# Antibody substitutions at the interface with a YopX domain protein

The target is a YopX domain-containing protein from Flavobacteriia, possibly just one domain of it. Its site combines strands and loops, with a cluster of aromatic side chains and several arginines.

Target sequence: MTLPDEKRFRLRKDERVVGYMRQLGKESYFFSKDSFWWTGRKIQYEQIDEWTGYFDKNRSPIYEWDIIHFKVDPDGQSEEGVVLWESNQKRFVIRKVREAIHFPFETDGLQLFDQRQLEVFSYLFINPELIDDLGLSDS

Starting antibody Fv: VH: EVQLVQSGAEVKKPGSSVKVSCKASGGTFRYSIINWVRQAPGQGLEWMGGINLEYDAINYAQKFQGRVTITADESTSTAYMELSSLRSEDTAVYFCAREPTLPPDQDYIWGQGTMVTVSS VL: QSVLTQPPSASGTPGLRVTISCSGSSSNSGDFIYNWYQHLPGTAPKLLIHSDVKRASGVPDRFSGSKSGTSASLAISGLQSEDEADYYCAANDLRNKALVFGGGTKLTVL

A model of the two together, with the target as the first chain:
Amino acid sequence: MTLPDEKRFRLRKDERVVGYMRQLGKESYFFSKDSFWWTGRKIQYEQIDEWTGYFDKNRSPIYEWDIIHFKVDPDGQSEEGVVLWESNQKRFVIRKVREAIHFPFETDGLQLFDQRQLEVFSYLFINPELIDDLGLSDS
Amino acid sequence: EVQLVQSGAEVKKPGSSVKVSCKASGGTFRYSIINWVRQAPGQGLEWMGGINLEYDAINYAQKFQGRVTITADESTSTAYMELSSLRSEDTAVYFCAREPTLPPDQDYIWGQGTMVTVSS
Amino acid sequence: QSVLTQPPSASGTPGLRVTISCSGSSSNSGDFIYNWYQHLPGTAPKLLIHSDVKRASGVPDRFSGSKSGTSASLAISGLQSEDEADYYCAANDLRNKALVFGGGTKLTVL
């Protein structure tokens, strides 16, 4: 069976993840934090983080605001980046934490990173000091 | 259509282990929760544990914690349940049952059951 | 630790309505999602109701589920002889991450 186009969201109350939502067309389905069962009830939340459509090396979905280890060269050194929405290009990007450089997940339909090159290890919403480093304080 | 086909009946000695297989066909294996449920003679249904294949999450019933191991092999679309340190009261029919990971998928399917007899 | 309690038996008259009750632990009932199964001896169980109230695919609309407070109910209207079976309530216990079955109810159609 093939599911229709699916959107996934991480649900939060500020720094606390309270659950997940999967959306198929007009219908929304809410899941517990461990994602074992759908809950059958709406989860109350204050913020949502959108799924990029990509997975990391541990098969975890990569969401907006994730902080990840990533390798530009598969055989190279691991770097750190924050997953952000780039409004002018309407896409998700990996923004390096130390430099004003970013990489899209794909270009012209070609995926730029194998999931083995990516690993989620933290979130921006629990690392407020990085906001100044990334220049996000005025957006 | 999704179908679950289980391995055949087994006769086991007390103290040994049994591993029951559950092969899925006709559907998408990874978008499944596979539960293991048993029914002893004259008794009701009893959940042993389950695996959510989409998220690689496993939960065991407290009664069976430490004796049951649930695994899966996506390349063969097969889930397994192994029960160790068998006793006569483990004589039962063992079922695997699929629950889809999203409600619009309506393929809630049970395997045919596997009779496991534990006798000395 | 959670327990679901069902009457061990129930009976009904063809064409009429029967209700089978299921009581869960009051402290945890808000975290339960109830399901109902029909089980004919010698076969695999069949899902009737999931998500408290939703009929599974192919289940006639004379089967209905409900939840009130700490209890769930299965109702069968227009009772037919082929409805004679064992019926189990079950709950996805979201707090304890466990599936719990009731003891089952043997339904006789007289």
């Amino acid at each position: 069976m093939t599911l229709p186009d699916e959107k996934r969201f991480r649900l939060r109350k500020d720094e606390r993840v309270v659950g997940y939502m999967r959306q198929l067309g007009k219908e929304s389905y809410f899941f517990s934090k461990d994602s074992f069962w759908w809950t059958g009830r709406k989860i109350q939340y204050e913020q949502i983080d959108e799924w990029t459509g990509y997975f990391d090396k541990n098969r975890s979905p990569i969401y907006e605001w994730d902080i990840i280890h990533f390798k530009v060269d598969p055989d190279g050194q691991s770097e750190e980046g924050v997953v952000l929405w780039e409004s002018n290009q309407k896409r998700f990007v990996i923004r390096k934490v130390r430099e004003a450089i970013h990489f899209p997940f794909e270009t012209d339909g070609l995926q730029l990173f194998d999931q083995r090159q990516l690993e989620v290890f933290s979130y921006l919403f629990i690392n407020p000091e990085l906001i100044d480093d990334l220049g996000l304080s005025d957006s | 259509e999704v179908q679950l086909v289980q391995s055949g009946a087994e006769v086991k000695k007390p103290g040994s282990s049994v591993k029951v297989s559950c092969k899925a066909s006709g559907g998408t294996f990874r978008y499944s929760i596979i539960n293991w449920v048993r029914q002893a003679p004259g008794q009701g249904l009893e959940w042993m544990g389950g695996i959510n294949l989409e998220y690689d999450a496993i939960n065991y019933a407290q009664k069976f914690q430490g004796r049951v191991t649930i695994t899966a092999d996506e390349s063969t679309s097969t889930a397994y349940m192994e029960l160790s340190s068998l006793r006569s009261e483990d004589t039962a029919v063992y079922f695997c049952a699929r629950e889809p990971t999203l409600p619009p998928d309506q393929d809630y399917i049970w395997g045919q059951g596997t009779m496991v007899t534990v006798s000395s | 630790q959670s327990v679901l309690t069902q009457p061990p038996s129930a009976s009904g008259t063809p064409g009429l309505r029967v209700t089978i009750s299921c009581s869960g632990s009051s402290s945890n009932s808000g975290d339960f999602i109830y399901n109902w199964y029909q089980h004919l001896p010698g076969t695999a169980p069949k899902l009737l109701i999931h998500s408290d109230v939703k009929r599974a695919s192919g289940v006639p609309d004379r089967f209905s589920g409900s939840k009130s407070g700490t209890s769930a109910s299965l109702a069968i209207s227009g009772l037919q002889s082929e409805d004679e079976a064992d019926y189990y309530c079950a709950a996805n216990d979201l707090r304890n991450k466990a599936l719990v079955f009731g003891g089952g109810t043997k339904l006789t159609v007289l």

Numbering runs sequentially along each chain, and antibody residues are marked heavy or light. Nothing here is measured: the structures are predictions, and each effect on binding reflects how a model rates the interface.

At the start, heavy I33, N52, A57 and N59 surround target F36, while light N92 and L94 meet target W37. Heavy E54 forms salt bridges with target R8 and R22. Each step is compared with the reference, the best design so far.

## Step 1: heavy I to L at position 51, Y to Q at 55, D to L at 105

With these substitutions in CDR-H2 and CDR-H3, the design ranks lower. In the reference, heavy I51 grazes target F36, heavy Y55 rests on target S35, and heavy D105 meets target M1. The variant has no reliable pose, so contacts cannot explain the loss.

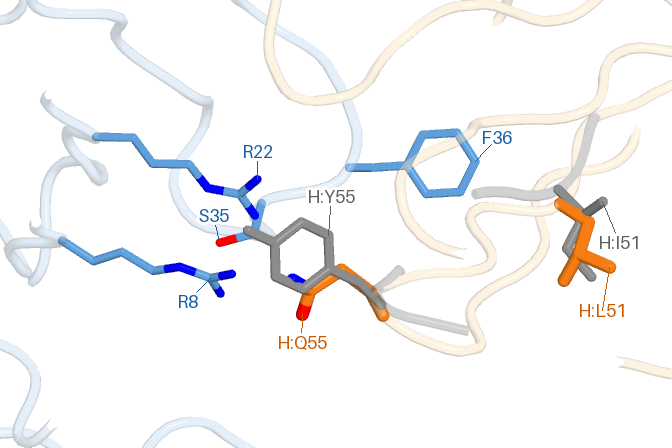
Heavy Y to Q at 55 and I to L at 51 near target R8, R22, S35 and F36, with old side chains gray, new ones orange and target residues blue. These views use one predicted model apiece and draw its polar contacts as dashes; the text follows the consensus of the predictions, so the two can differ.

## Step 2: heavy I to D at position 33, G to M at 50

This pair is predicted to be very damaging. Heavy I33 in CDR-H1 lies against target F36, which heavy G50 in CDR-H2 just reaches. Charge and added bulk may both suit that ring poorly, though the variant cannot be placed with confidence.

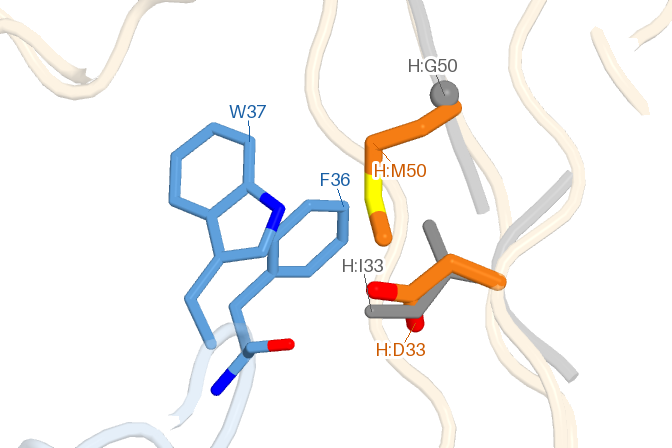
Heavy I to D at 33 and G to M at 50, overlaid on the reference pose beside target F36 and W37.

## Step 3: heavy A to L at position 57, L to F at 102, D to G at 105

The modelled interaction gets stronger, and all three substitutions enter the reference. In CDR-H3, heavy L102 touches target R22 and F31, whereas heavy F102 also reaches target L3, E6, L24 and Y29. Heavy L57 keeps the contact with target F36, and heavy G105 gives up target M1. The larger ring plausibly fills a partly hydrophobic patch better, but its effect is not isolated.

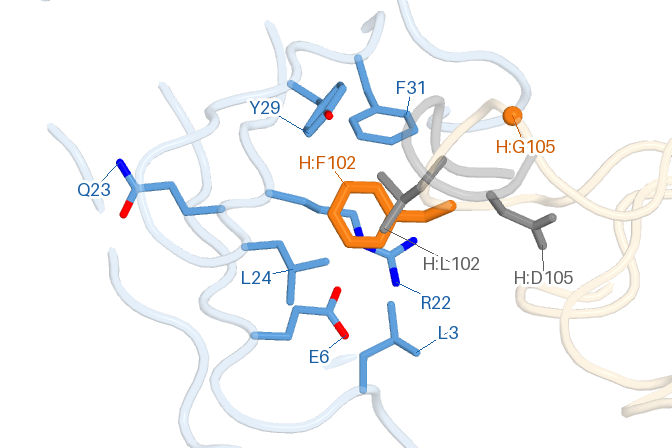
Heavy L to F at 102 and D to G at 105, with target L3, E6, R22, L24, Y29 and F31.

## Step 4: heavy I to T at position 33, N to K at 52, P to G at 103

Changed in all three heavy loops, this variant is predicted to bind far worse. In the reference, heavy I33 contacts target F36 and W37, heavy N52 hydrogen-bonds to the target F36 backbone, and heavy P103 meets target L24. No dependable pose emerges, so lost packing, a misplaced charge and a looser CDR-H3 remain only possibilities.

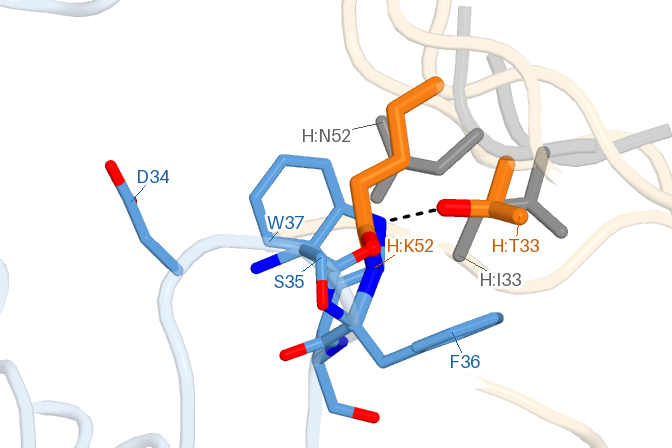
Heavy N to K at 52 and I to T at 33 beside target D34, S35, F36 and W37.

## Step 5: heavy N to Y at position 52, N to V at 59

This CDR-H2 pair is inferior by the score. Heavy Y52 touches target F36 and W37 but lacks the backbone hydrogen bond, and heavy V59 and I33 no longer hold target F36. Thinner packing around that ring may outweigh the new contacts.

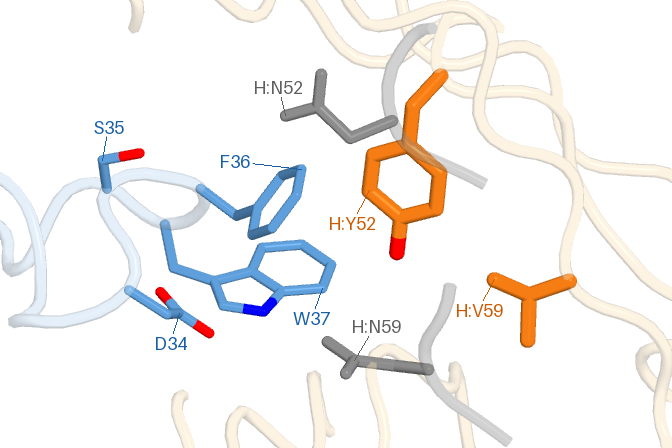
Heavy N to Y at 52 and N to V at 59 near target F36 and W37.

## Step 6: heavy I to E at position 51, N to I at 52, Y to W at 55

Together, these CDR-H2 substitutions weaken the modelled interaction. Heavy E51 makes no lasting contact, and heavy I52 stays on target F36 without the hydrogen bond. Heavy W55 lies against target F36 and P61 but loses the tyrosine's hydrogen bond to target R8. The missing polar contacts may contribute.

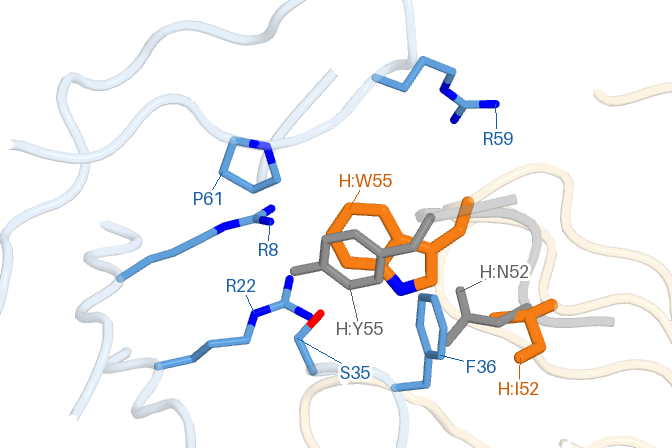
Heavy Y to W at 55 and N to I at 52, with target R8, S35, F36 and P61.

## Step 7: heavy Y to L at position 55, light K to M at 97

The design carrying both substitutions ranks far lower. Leucine cannot reproduce the hydrogen bond from heavy Y55 to target R8, while light K97 in CDR-L3 only brushes target D34 and W37. That makes the tyrosine the likelier loss, although there is no trustworthy pose to check.

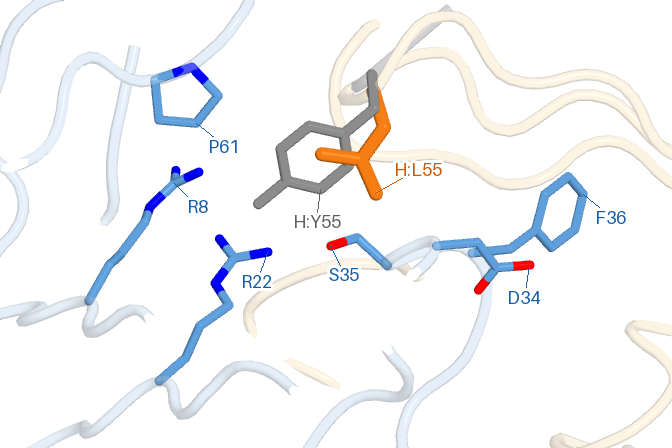
Heavy Y to L at 55, overlaid on the reference pose near target R8, S35 and P61.

## Step 8: heavy D to N at position 56, light L to D at 94

These two substitutions are predicted to be advantageous, and both are kept. Neither residue at heavy 56 in CDR-H2 has a steady contact here. In CDR-L3, light L94 leans on target W37 and T39, whereas light D94 hydrogen-bonds to target S32 and sits near the like charge of target D34. These mixed changes do not clearly explain the gain.

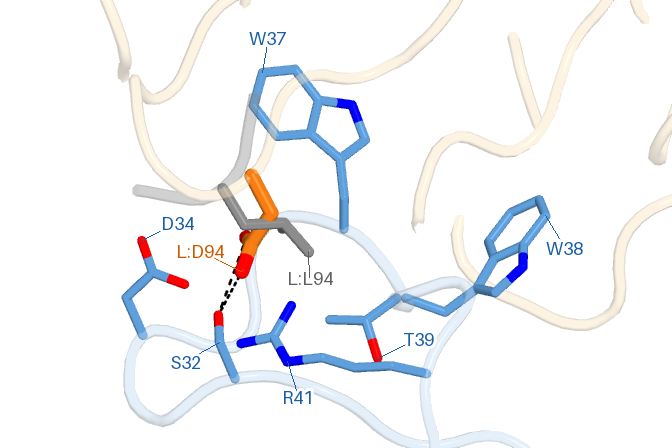
Light L to D at 94 among target S32, D34, W37, T39 and R41.

## Step 9: heavy T to S at position 28, N to L at 52

The result is superior by the score and becomes the reference. Heavy S28 in CDR-H1 scarcely reaches target M1. Heavy L52 sits against target F36 without the backbone hydrogen bond, so that bond appears dispensable. Elsewhere, heavy Y55 gains target F55, and light D94 leaves target S32 and D34 for W37. Leucine may suit the nonpolar ring, but neither substitution is tested alone.

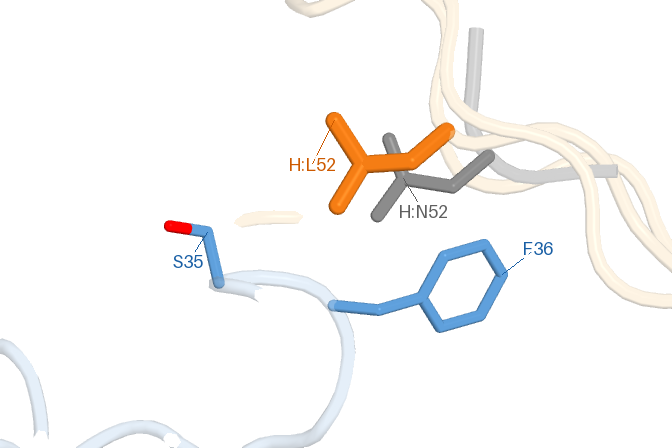
Heavy N to L at 52 beside target S35 and F36.

## Step 10: heavy I to M at position 51 and L to W at 52, light D to F at 94

The modelled interaction gets much weaker with this trio. Heavy M51 has no stable contact, heavy W52 trades target F36 for W37, and heavy Y55 loses its hydrogen bond to target R8. Light F94 still meets target W37 but lacks the salt bridge that light D94 makes with target R41 in the reference. Crowding in CDR-H2 and the lost charge pair could both matter.

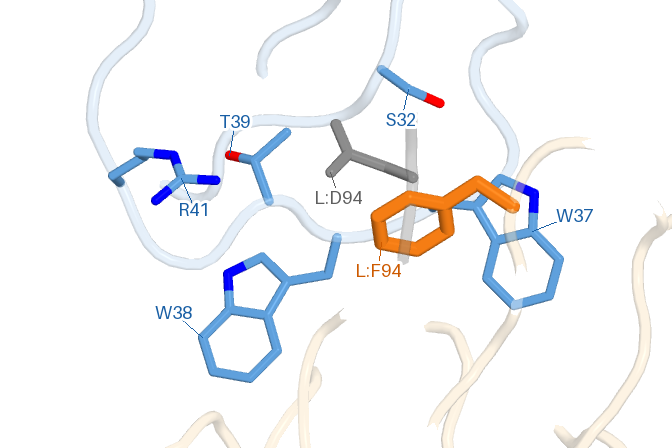
Light D to F at 94 near target W37, T39 and R41.

## Step 11: heavy L to I at position 57, light A to L at 98

This combination is predicted to bind much worse. Direct contacts offer little explanation: heavy I57 still meets target F36, and light 98 in CDR-L3 still only skims target W37. Heavy L53 loses a backbone hydrogen bond to target R59 and heavy Y55 leaves target S35 and F55, suggesting that CDR-H2 shifts.

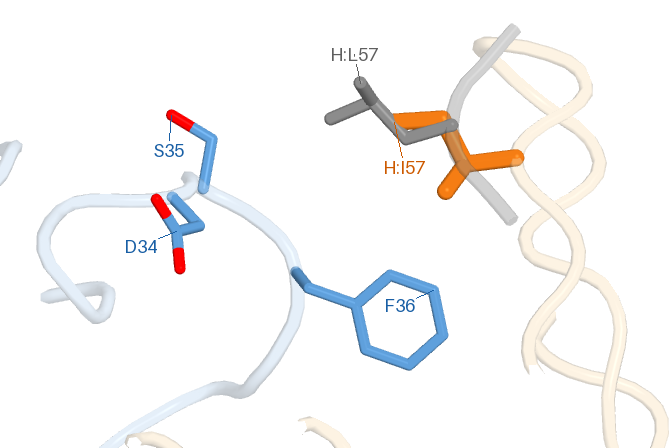
Heavy L to I at 57 beside target D34, S35 and F36.

## Step 12: heavy E to F at position 54

On its own, this CDR-H2 substitution is predicted to be severely damaging. Heavy E54 pairs with target R8 and R22, which an uncharged ring cannot do through salt bridges. The variant's placement is uncertain, but losing those bridges is the likely cause.

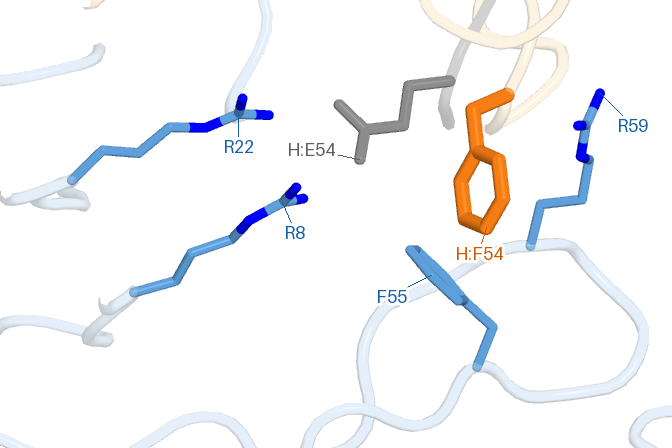
Heavy E to F at 54, overlaid on the reference pose with target R8, R22, F55 and R59.

## Step 13: heavy R to S at position 30

This single CDR-H1 substitution ranks higher and is carried forward. Heavy R30 holds a positive charge close to target R59, while heavy S30 makes no persistent contact. The gain probably comes from relieving repulsion.

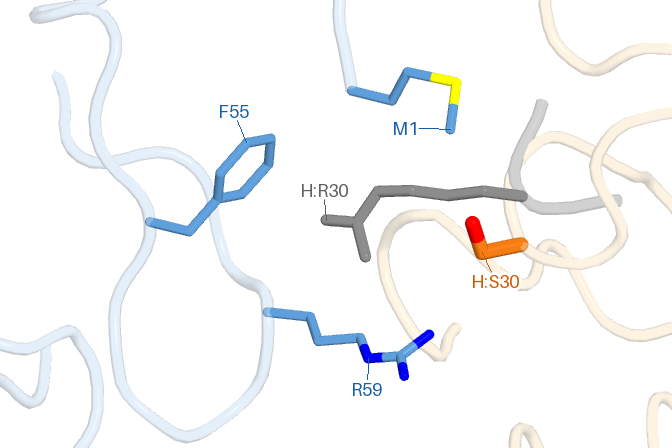
Heavy R to S at 30 with target M1, F55 and R59.

## Step 14: heavy S to T at position 28, L to F at 52

By the score, this pair is far inferior, and the reference stands. Heavy 28 has no steady contact either way. Heavy F52 remains on target F36, but heavy W47 and N59 lose target W37, and heavy L57 loses target S35. The larger ring may displace its neighbours.

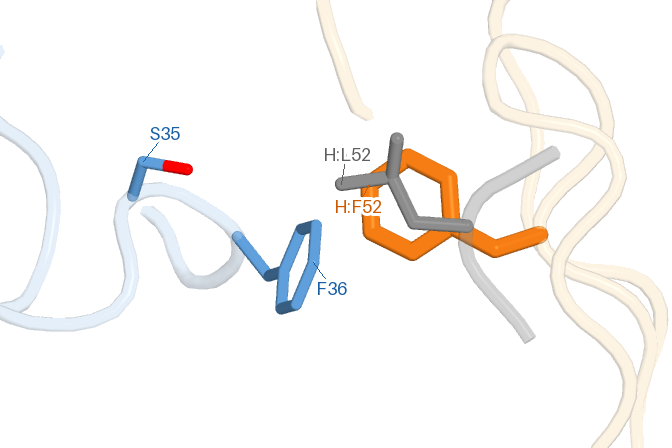
Heavy L to F at 52 next to target S35 and F36.

## The final design and what the predictions favor

The design from step 13 is the best overall and ranks far higher than the start, with a confidently predicted interface. Its new residues are heavy S28, S30, L52, N56, L57, F102 and G105, and light D94.

Final sequence: VH: EVQLVQSGAEVKKPGSSVKVSCKASGGSFSYSIINWVRQAPGQGLEWMGGILLEYNLINYAQKFQGRVTITADESTSTAYMELSSLRSEDTAVYFCAREPTFPPGQDYIWGQGTMVTVSS VL: QSVLTQPPSASGTPGLRVTISCSGSSSNSGDFIYNWYQHLPGTAPKLLIHSDVKRASGVPDRFSGSKSGTSASLAISGLQSEDEADYYCAANDDRNKALVFGGGTKLTVL

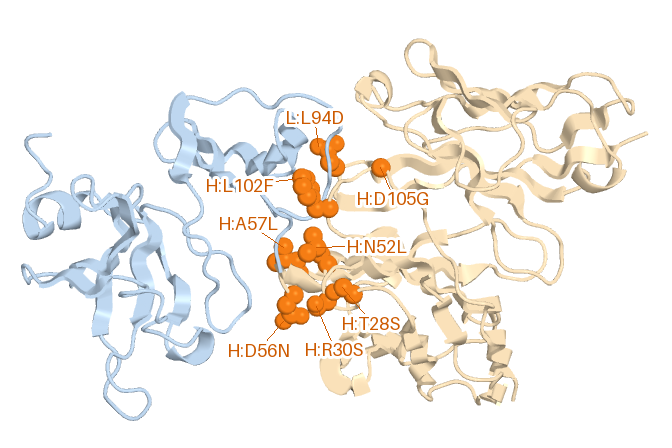
The whole final complex, with the target pale blue, the antibody pale orange and side chains that differ from the start as orange spheres.

The predictions favor acidic side chains facing the target's arginines: heavy E54 at target R8 and R22, heavy framework E74 at target R59, and light D31 and D94 at target R41. The clearest evidence, from single substitutions, supports keeping heavy E54 and avoiding arginine at heavy 30.

They also favor fitted packing, though that evidence comes from combined substitutions. Aromatic heavy F102 covers the patch around target L24, Y29 and F31. Heavy Y55 combines ring packing with a hydrogen bond to target R8. Heavy L52 and N59 hold target F36, with heavy L57 alongside on target S35, while heavy W47 and CDR-L3 gather around target W37.

At heavy 52 the predicted preference is leucine, as variants with lysine, isoleucine or an aromatic residue all rank lower. The predictions likewise discourage combinations that put a polar residue at heavy 33, replace heavy Y55, or pair isoleucine at heavy 57 with leucine at light 98.